# Substitutions in a minibinder against a Roadblock/LAMTOR2 domain-containing protein

The target is a Roadblock/LAMTOR2 domain-containing protein from a candidate division TA06 bacterium.

Target sequence: MINYEEKLNKLLDKISGSVLVSIVGTDGMGLAHVKKDDSIDIEKMDADVTSIILNSDKVAKSRDKGNLMEMFFTTGYSTYIIIPINELYFVYLIVEGENQNLGLARYELHKTVVEIEESLK

Starting binder: MSEEEKELYEIAKKIIEKYAKEKNLELLSYEVDPQPPNENEEKYDLDVVPRERGGIITADLVFSVESEVSGKIYNIYIFIPARKKQ

Folding the sequences together gives this model.
Amino acid sequence: MINYEEKLNKLLDKISGSVLVSIVGTDGMGLAHVKKDDSIDIEKMDADVTSIILNSDKVAKSRDKGNLMEMFFTTGYSTYIIIPINELYFVYLIVEGENQNLGLARYELHKTVVEIEESLK
Amino acid sequence: MSEEEKELYEIAKKIIEKYAKEKNLELLSYEVDPQPPNENEEKYDLDVVPRERGGIITADLVFSVESEVSGKIYNIYIFIPARKKQ
Repeated sequence: MINYEEKLNKLLDKISGSVLVSIVGTDGMGLAHVKKDDSIDIEKMDADVTSIILNSDKVAKSRDKGNLMEMFFTTGYSTYIIIPINELYFVYLIVEGENQNLGLARYELHKTVVEIEESLK
Repeated sequence: MSEEEKELYEIAKKIIEKYAKEKNLELLSYEVDPQPPNENEEKYDLDVVPRERGGIITADLVFSVESEVSGKIYNIYIFIPARKKQ
């Protein structure tokens, strides 16, 4: 049995400025998360990010140029990285601060996905 | 583009080319992101995380290099979407 919270904690420890990582069902229901910012409403965040990835997936599929593999966007203070795991689950990560390492964050998040995807069928 | 950026991108292109040839891949694009490591970051010889979804193969590659221009260490992150050659 995989301890998702333990893996997610290890992921956040590798990424400076990380504040939230969450594994979410495509129905908007959270499976596991680790947050460092207690002000985050995880249920609302999971639902909002679910809406984003579902619409993005529709755009990708409409072009017949391959499935959505990853997406990321930056606000004034935060970068969101969203990666589909399979048809039922996705993961997202939020990184904040001035010295964000997007390359590291994307790499480590993909590595975590590979480690957990077999257990999330 | 600075002289150092050109150096780092040329190094990355060689690795991308070698990887694509070894795995018999047709590259659709590639992305290169050289980053100075922070204090707790690993040093890499070459690490690869491949995935496949919907007939597209992706790979994340990372390796560490010392720039001859500056003497600084960089971790170079690479993202490759590709297809298998027939």

All structures and binding effects described here are computed predictions; none has been measured.

## Tyrosine 19 to phenylalanine, tyrosine 77 to leucine

With Phe19 and Leu77 in the binder, predicted binding drops sharply. Helical Tyr19 has no lasting target contact, whereas Tyr77, on a strand, lies against the target's Gly103, Leu104 and Tyr107. Losing that broad ring may matter, but the variant cannot be docked reliably, so neither substitution can be singled out.

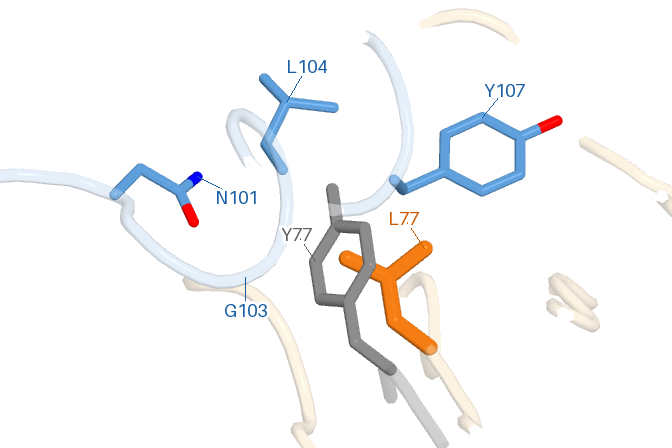
Tyrosine 77 to leucine near target Gly103, Leu104 and Tyr107, with the old side chain gray, the new one orange and target residues blue. Throughout, dashed lines are the polar contacts of just the one model drawn; the discussion ignores those that don't recur across predictions.

## Aspartate 47 to tyrosine, arginine 51 to proline

The Tyr47/Pro51 variant is a much weaker predicted binder than the working design. Asp47 hydrogen-bonds to target Tyr107. Arg51 bonds to the target backbone at Pro84 and Ile85, crosses Val113 and Val114, and forms a salt bridge with Glu117. Proline cannot replace that reach and may distort the strand, though no dependable pose emerges to check.

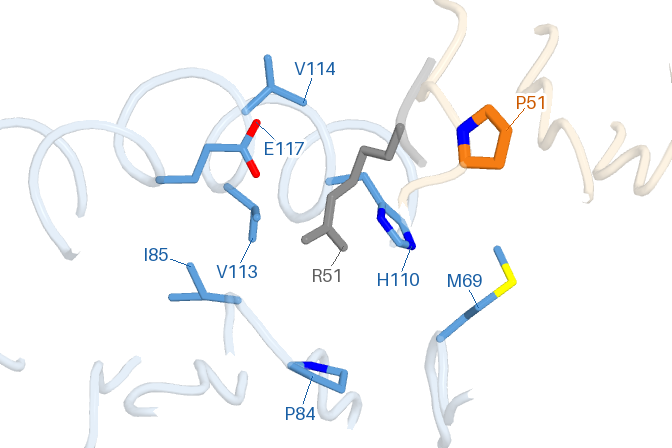
Arginine 51 to proline near target Pro84, Ile85, Val113, Val114 and Glu117.

## Glutamate 41 to phenylalanine, valine 62 to aspartate

The complex bearing Phe41 and Asp62 is likely far looser, and its geometry is uncertain. Originally, loop residue Glu41 hydrogen-bonds to target Asn101, and Val62 rests on target Tyr107. Phenylalanine cannot make that bond, and a carboxylate is probably costly to bury against an aromatic ring.

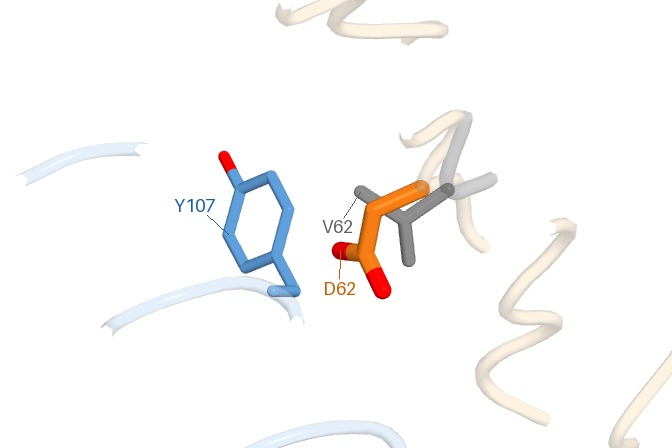
Valine 62 to aspartate beside target Tyr107.

## Arginine 53 to histidine, valine 62 to phenylalanine

Together, His53 and Phe62 are predicted to be neutral for binding. Position 53 trades target Pro84 for Met69, while Phe62 keeps target Tyr107 and also reaches Leu104. Elsewhere, the binder's Asp33 and Asp60 lose hydrogen bonds and its Tyr77 gains one, so gains and losses may cancel.

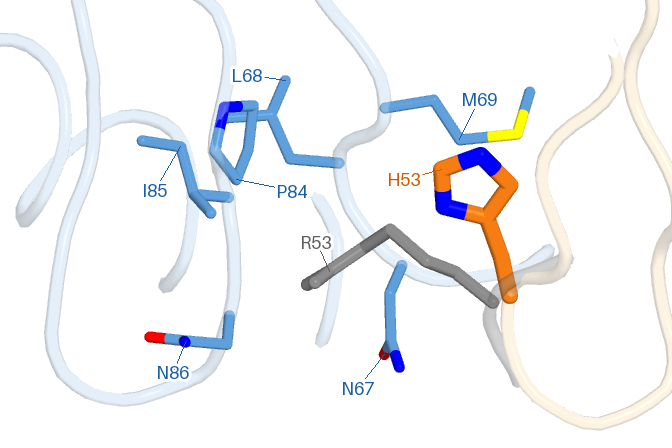
Arginine 53 to histidine near target Met69 and Pro84.

## Glutamate 31 to isoleucine, glutamate 41 to glutamine

The Ile31/Gln41 variant binds much less tightly in the model. Glu31, on a strand, forms a salt bridge with target Arg106 despite the like charge of nearby Glu70; isoleucine only grazes them. Gln41 loses the bond to target Asn101, and binder Asp60 its bond to His110. The lost charge pair plausibly outweighs any relief from repulsion.

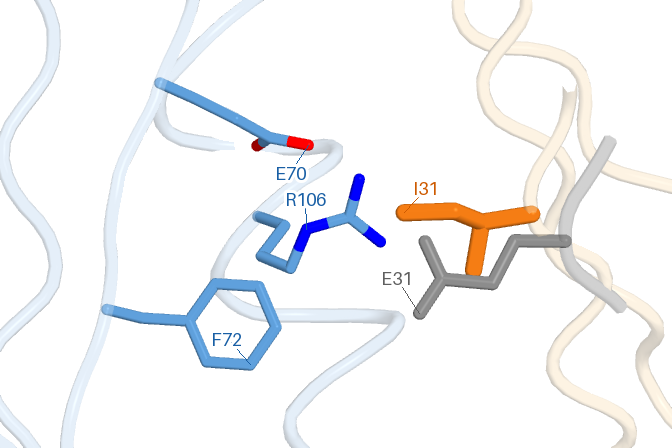
Glutamate 31 to isoleucine near target Glu70 and Arg106.

## Arginine 53 to histidine, tyrosine 77 to lysine

With His53 and Lys77, the binder is expected to hold the target far less firmly. The original residues cover target Pro84 and the Gly103, Leu104 and Tyr107 patch, respectively. His53 was tolerated alongside Phe62, which casts suspicion on Lys77 or the combination, but there is no trustworthy pose to inspect.

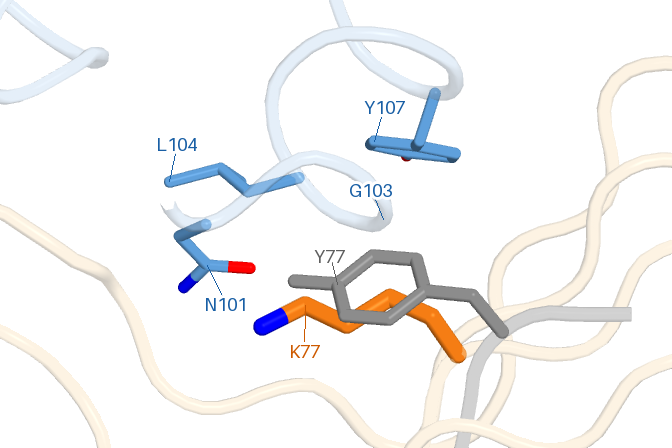
Tyrosine 77 to lysine near target Gly103, Leu104 and Tyr107.

## Glutamate 31 to leucine, glutamine 35 to asparagine

With Leu31 and Asn35, predicted binding falls. Asn35 keeps glutamine's packing against target Asn101 and adds a hydrogen bond. Leu31, however, merely brushes target Phe72 and Arg106. The missing salt bridge is again a reasonable suspect, though binder Asp60 also loses its bond to His110.

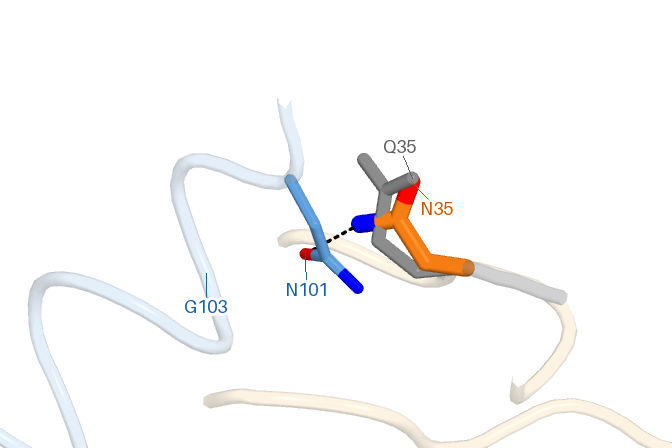
Glutamine 35 to asparagine beside target Asn101.

## Glutamate 31 to alanine, glutamine 35 to arginine

The Ala31/Arg35 variant is a much weaker binder by prediction. Arg35 stays against target Asn101 and bonds to the Gln100 backbone, but Ala31 falls short of the target, and Asp60's bond goes again. Weakening now accompanies every Glu31 replacement, whatever its partner, suggesting that the pairing with target Arg106 matters.

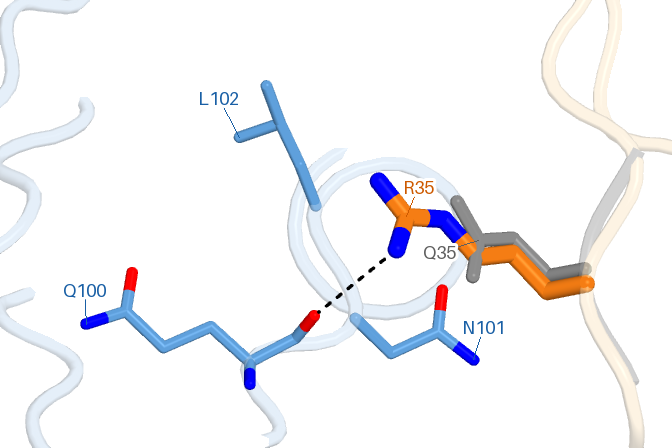
Glutamine 35 to arginine near target Gln100 and Asn101.

## Asparagine 38 to aspartate, tyrosine 77 to lysine

The complex with Asp38 and Lys77 is likely about as tight as the working design's. Loop residue Asn38 only skims target Ser16, whereas Asp38 bonds to Asn101 and lies against Leu104. Lys77 covers the same target residues as tyrosine, presumably with its methylenes. The ring is therefore dispensable here, perhaps because Asp38 compensates.

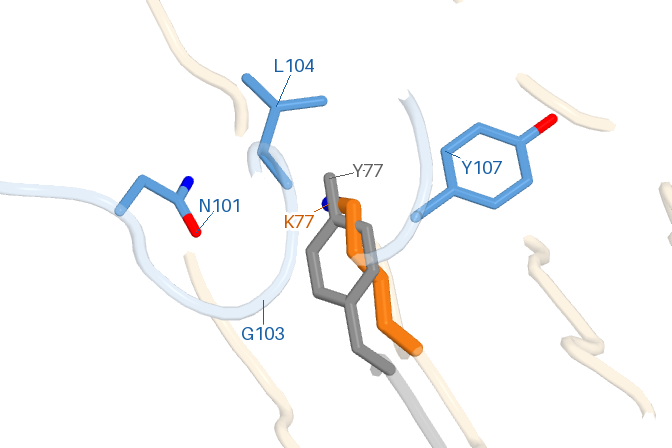
Tyrosine 77 to lysine beside target Asn101, Gly103, Leu104 and Tyr107.

## Glutamine 35 to threonine, glutamate 41 to methionine

Thr35 with Met41 is predicted to be detrimental to binding. Threonine preserves the packing against target Asn101, but methionine gives up Glu41's hydrogen bond to it and finds no stable partner. That makes position 41 the more visible loss, without proving it the cause.

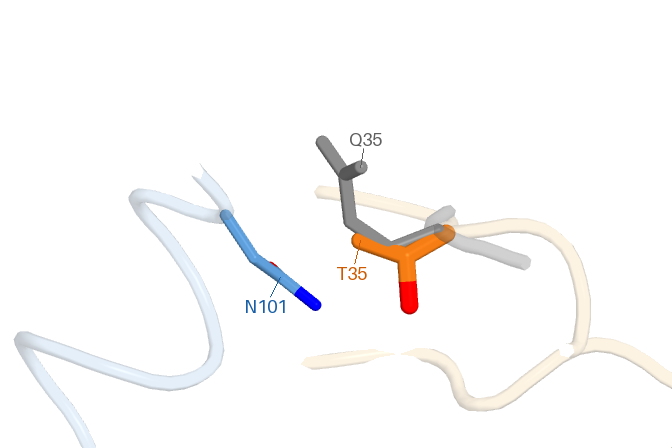
Glutamine 35 to threonine beside target Asn101.

## Glutamate 41 to arginine, aspartate 47 to asparagine

The Arg41/Asn47 variant binds about as tightly as the working design in the model. Arg41 loses the bond to target Asn101, and Asn47 retains only a glancing contact with target Tyr107. The contacts do not explain the tolerance, but neither hydrogen bond appears indispensable.

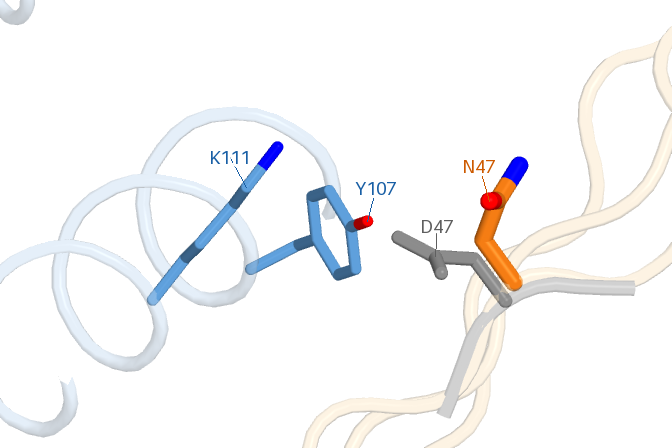
Aspartate 47 to asparagine near target Tyr107 and Lys111.

## Arginine 53 to leucine, phenylalanine 79 to leucine

With Leu53 and Leu79, the binder's predicted hold weakens. Leu53 still rests on target Pro84. Phe79, however, lies against target Glu70 and His110, whereas Leu79 scarcely reaches Glu70 and Arg106. Binder Ile56 also leaves target Met69, so thinner packing in this region is a plausible cause.

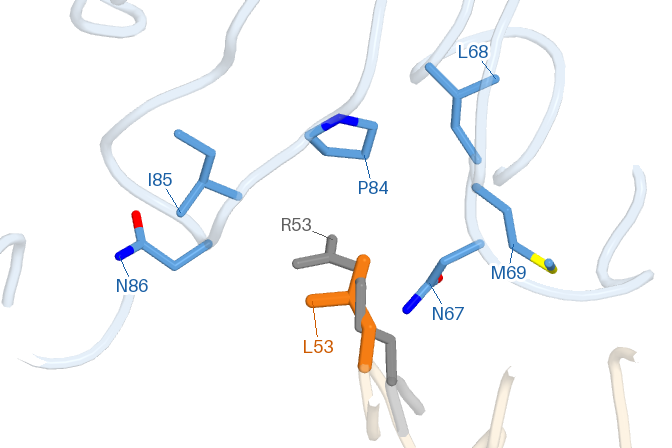
Arginine 53 to leucine near target Met69 and Pro84.

## Aspartate 60 to asparagine, isoleucine 76 to valine

With Asn60 and Val76, predicted binding rises. On its strand, Asp60 touches and hydrogen-bonds to target His110; Asn60 drops the bond but nestles against both His110 and Tyr107. A neutral amide may be cheaper to bury between these rings. Position 76 has no persistent target contact either way, though it could act through the fold. This variant becomes the working design.

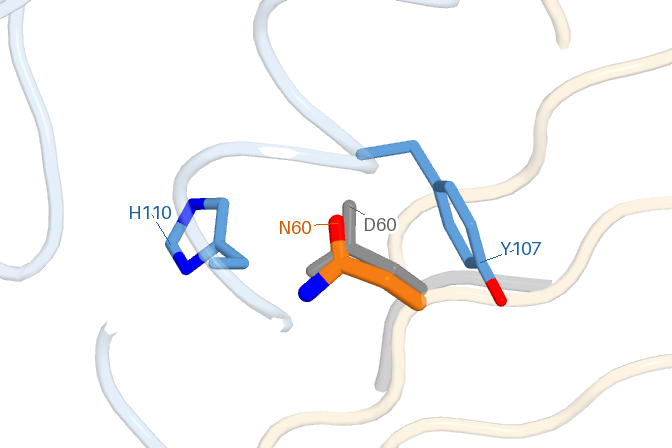
Aspartate 60 to asparagine near target Tyr107 and His110.

## Arginine 51 to leucine, valine 62 to alanine

Against the new working design, the Leu51/Ala62 variant is a far weaker predicted binder. Of Arg51's target contacts, leucine keeps only Val114, losing the backbone bonds and the Glu117 salt bridge. Ala62 still meets target Tyr107. Losing the arginine's network seems the larger problem, and new bonds from binder Tyr44 and Arg53 do not make up for it.

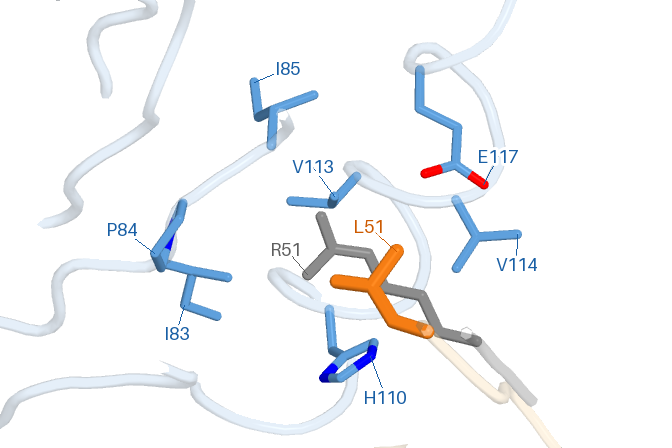
Arginine 51 to leucine near target Pro84, Ile85, Val114 and Glu117.

## Glutamate 41 to alanine, tyrosine 44 to phenylalanine

The complex bearing Ala41 and Phe44 is likely looser. Glu41 here bonds to target Asn101 and leans on Leu104; alanine does neither. Tyr44 lightly touches target Leu104, Tyr107 and Glu108, and Phe44 only Tyr107. Reduced loop contact may be responsible, although the earlier Arg41 variant tolerated losing the Asn101 bond.

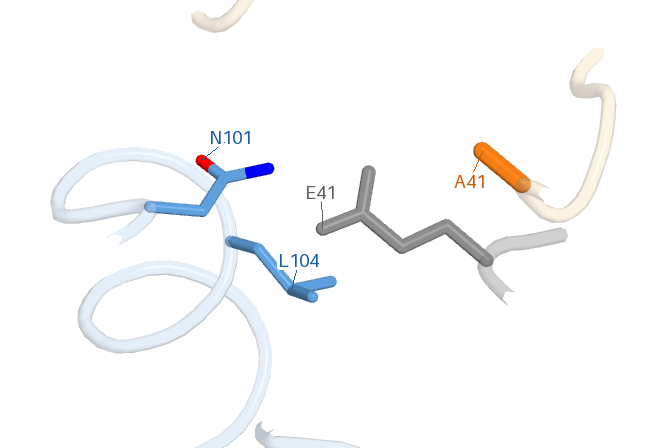
Glutamate 41 to alanine near target Asn101 and Leu104.

## Glutamine 35 to threonine, proline 50 to alanine

Thr35 with Ala50 is predicted to benefit binding. Their own contacts hardly change: position 35 stays against target Asn101, and position 50 still grazes target Val114. Elsewhere, binder Tyr44 gains a hydrogen bond to Glu108, while binder Val49 leaves Val114. Removing proline may relax the strand, and threonine suits strands too, but neither effect is isolated. Both substitutions carry forward.

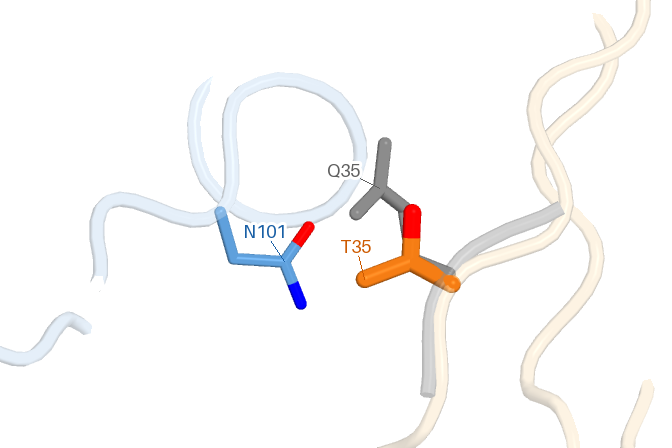
Glutamine 35 to threonine next to target Asn101.

## Aspartate 33 to glutamate, glycine 54 to asparagine

The Glu33/Asn54 variant binds about as tightly, by prediction. Glu33 keeps aspartate's bond to the target's Gly103 backbone and adds contact with Leu102, while position 54 remains marginal to target Asn67. Binder Arg53 gains a salt bridge to Glu87 as Tyr44 loses its bond to Glu108, perhaps an even trade. The working design stays unchanged.

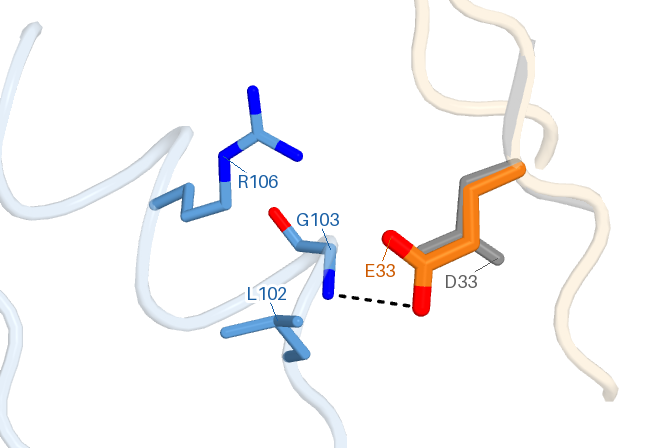
Aspartate 33 to glutamate near target Leu102 and Gly103.

## The final design

The best design carries glutamine 35 to threonine, proline 50 to alanine, aspartate 60 to asparagine and isoleucine 76 to valine. It is predicted to bind far better than the starting design, through a confidently modelled interface.

Final binder: MSEEEKELYEIAKKIIEKYAKEKNLELLSYEVDPTPPNENEEKYDLDVVARERGGIITANLVFSVESEVSGKIYNVYIFIPARKKQ

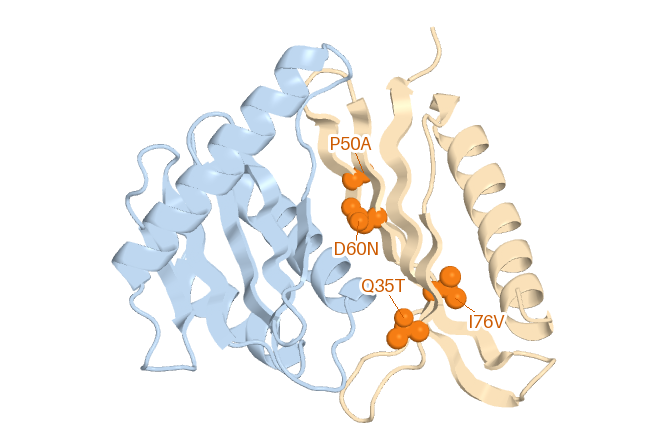
The final complex, with the target pale blue, the binder pale orange and side chains that differ from the start as orange spheres.

## What this target wants from a binder

The predictions favor binder strands laid across the target helix bearing Gly103, Tyr107 and His110, with two charged anchors. Glu31 pairs with target Arg106, and Arg51 reaches Glu117 and the backbone of Pro84 and Ile85. Every variant that replaces either with a nonpolar residue is predicted to bind less well.

Between the anchors, the models favor close packing: neutral Asn60 against target Tyr107 and His110, a hydrophobic residue at 62 against Tyr107, and Phe79 near Met69 and Glu70. Tyr77 is the safer cover for target Gly103 and Leu104, since lysine is tolerated only in the variant with Asp38. Aspartate or glutamate at 33 can bond to the Gly103 backbone. Near target Asn101, Thr35 is favored together with Ala50, and position 41 fares best with a long, charged side chain.

Beyond keeping the anchors, the predictions argue against a charge at 62, leucine at 77 or 79, and nonpolar residues at 41. Because substitutions come in pairs throughout, each preference remains an inference.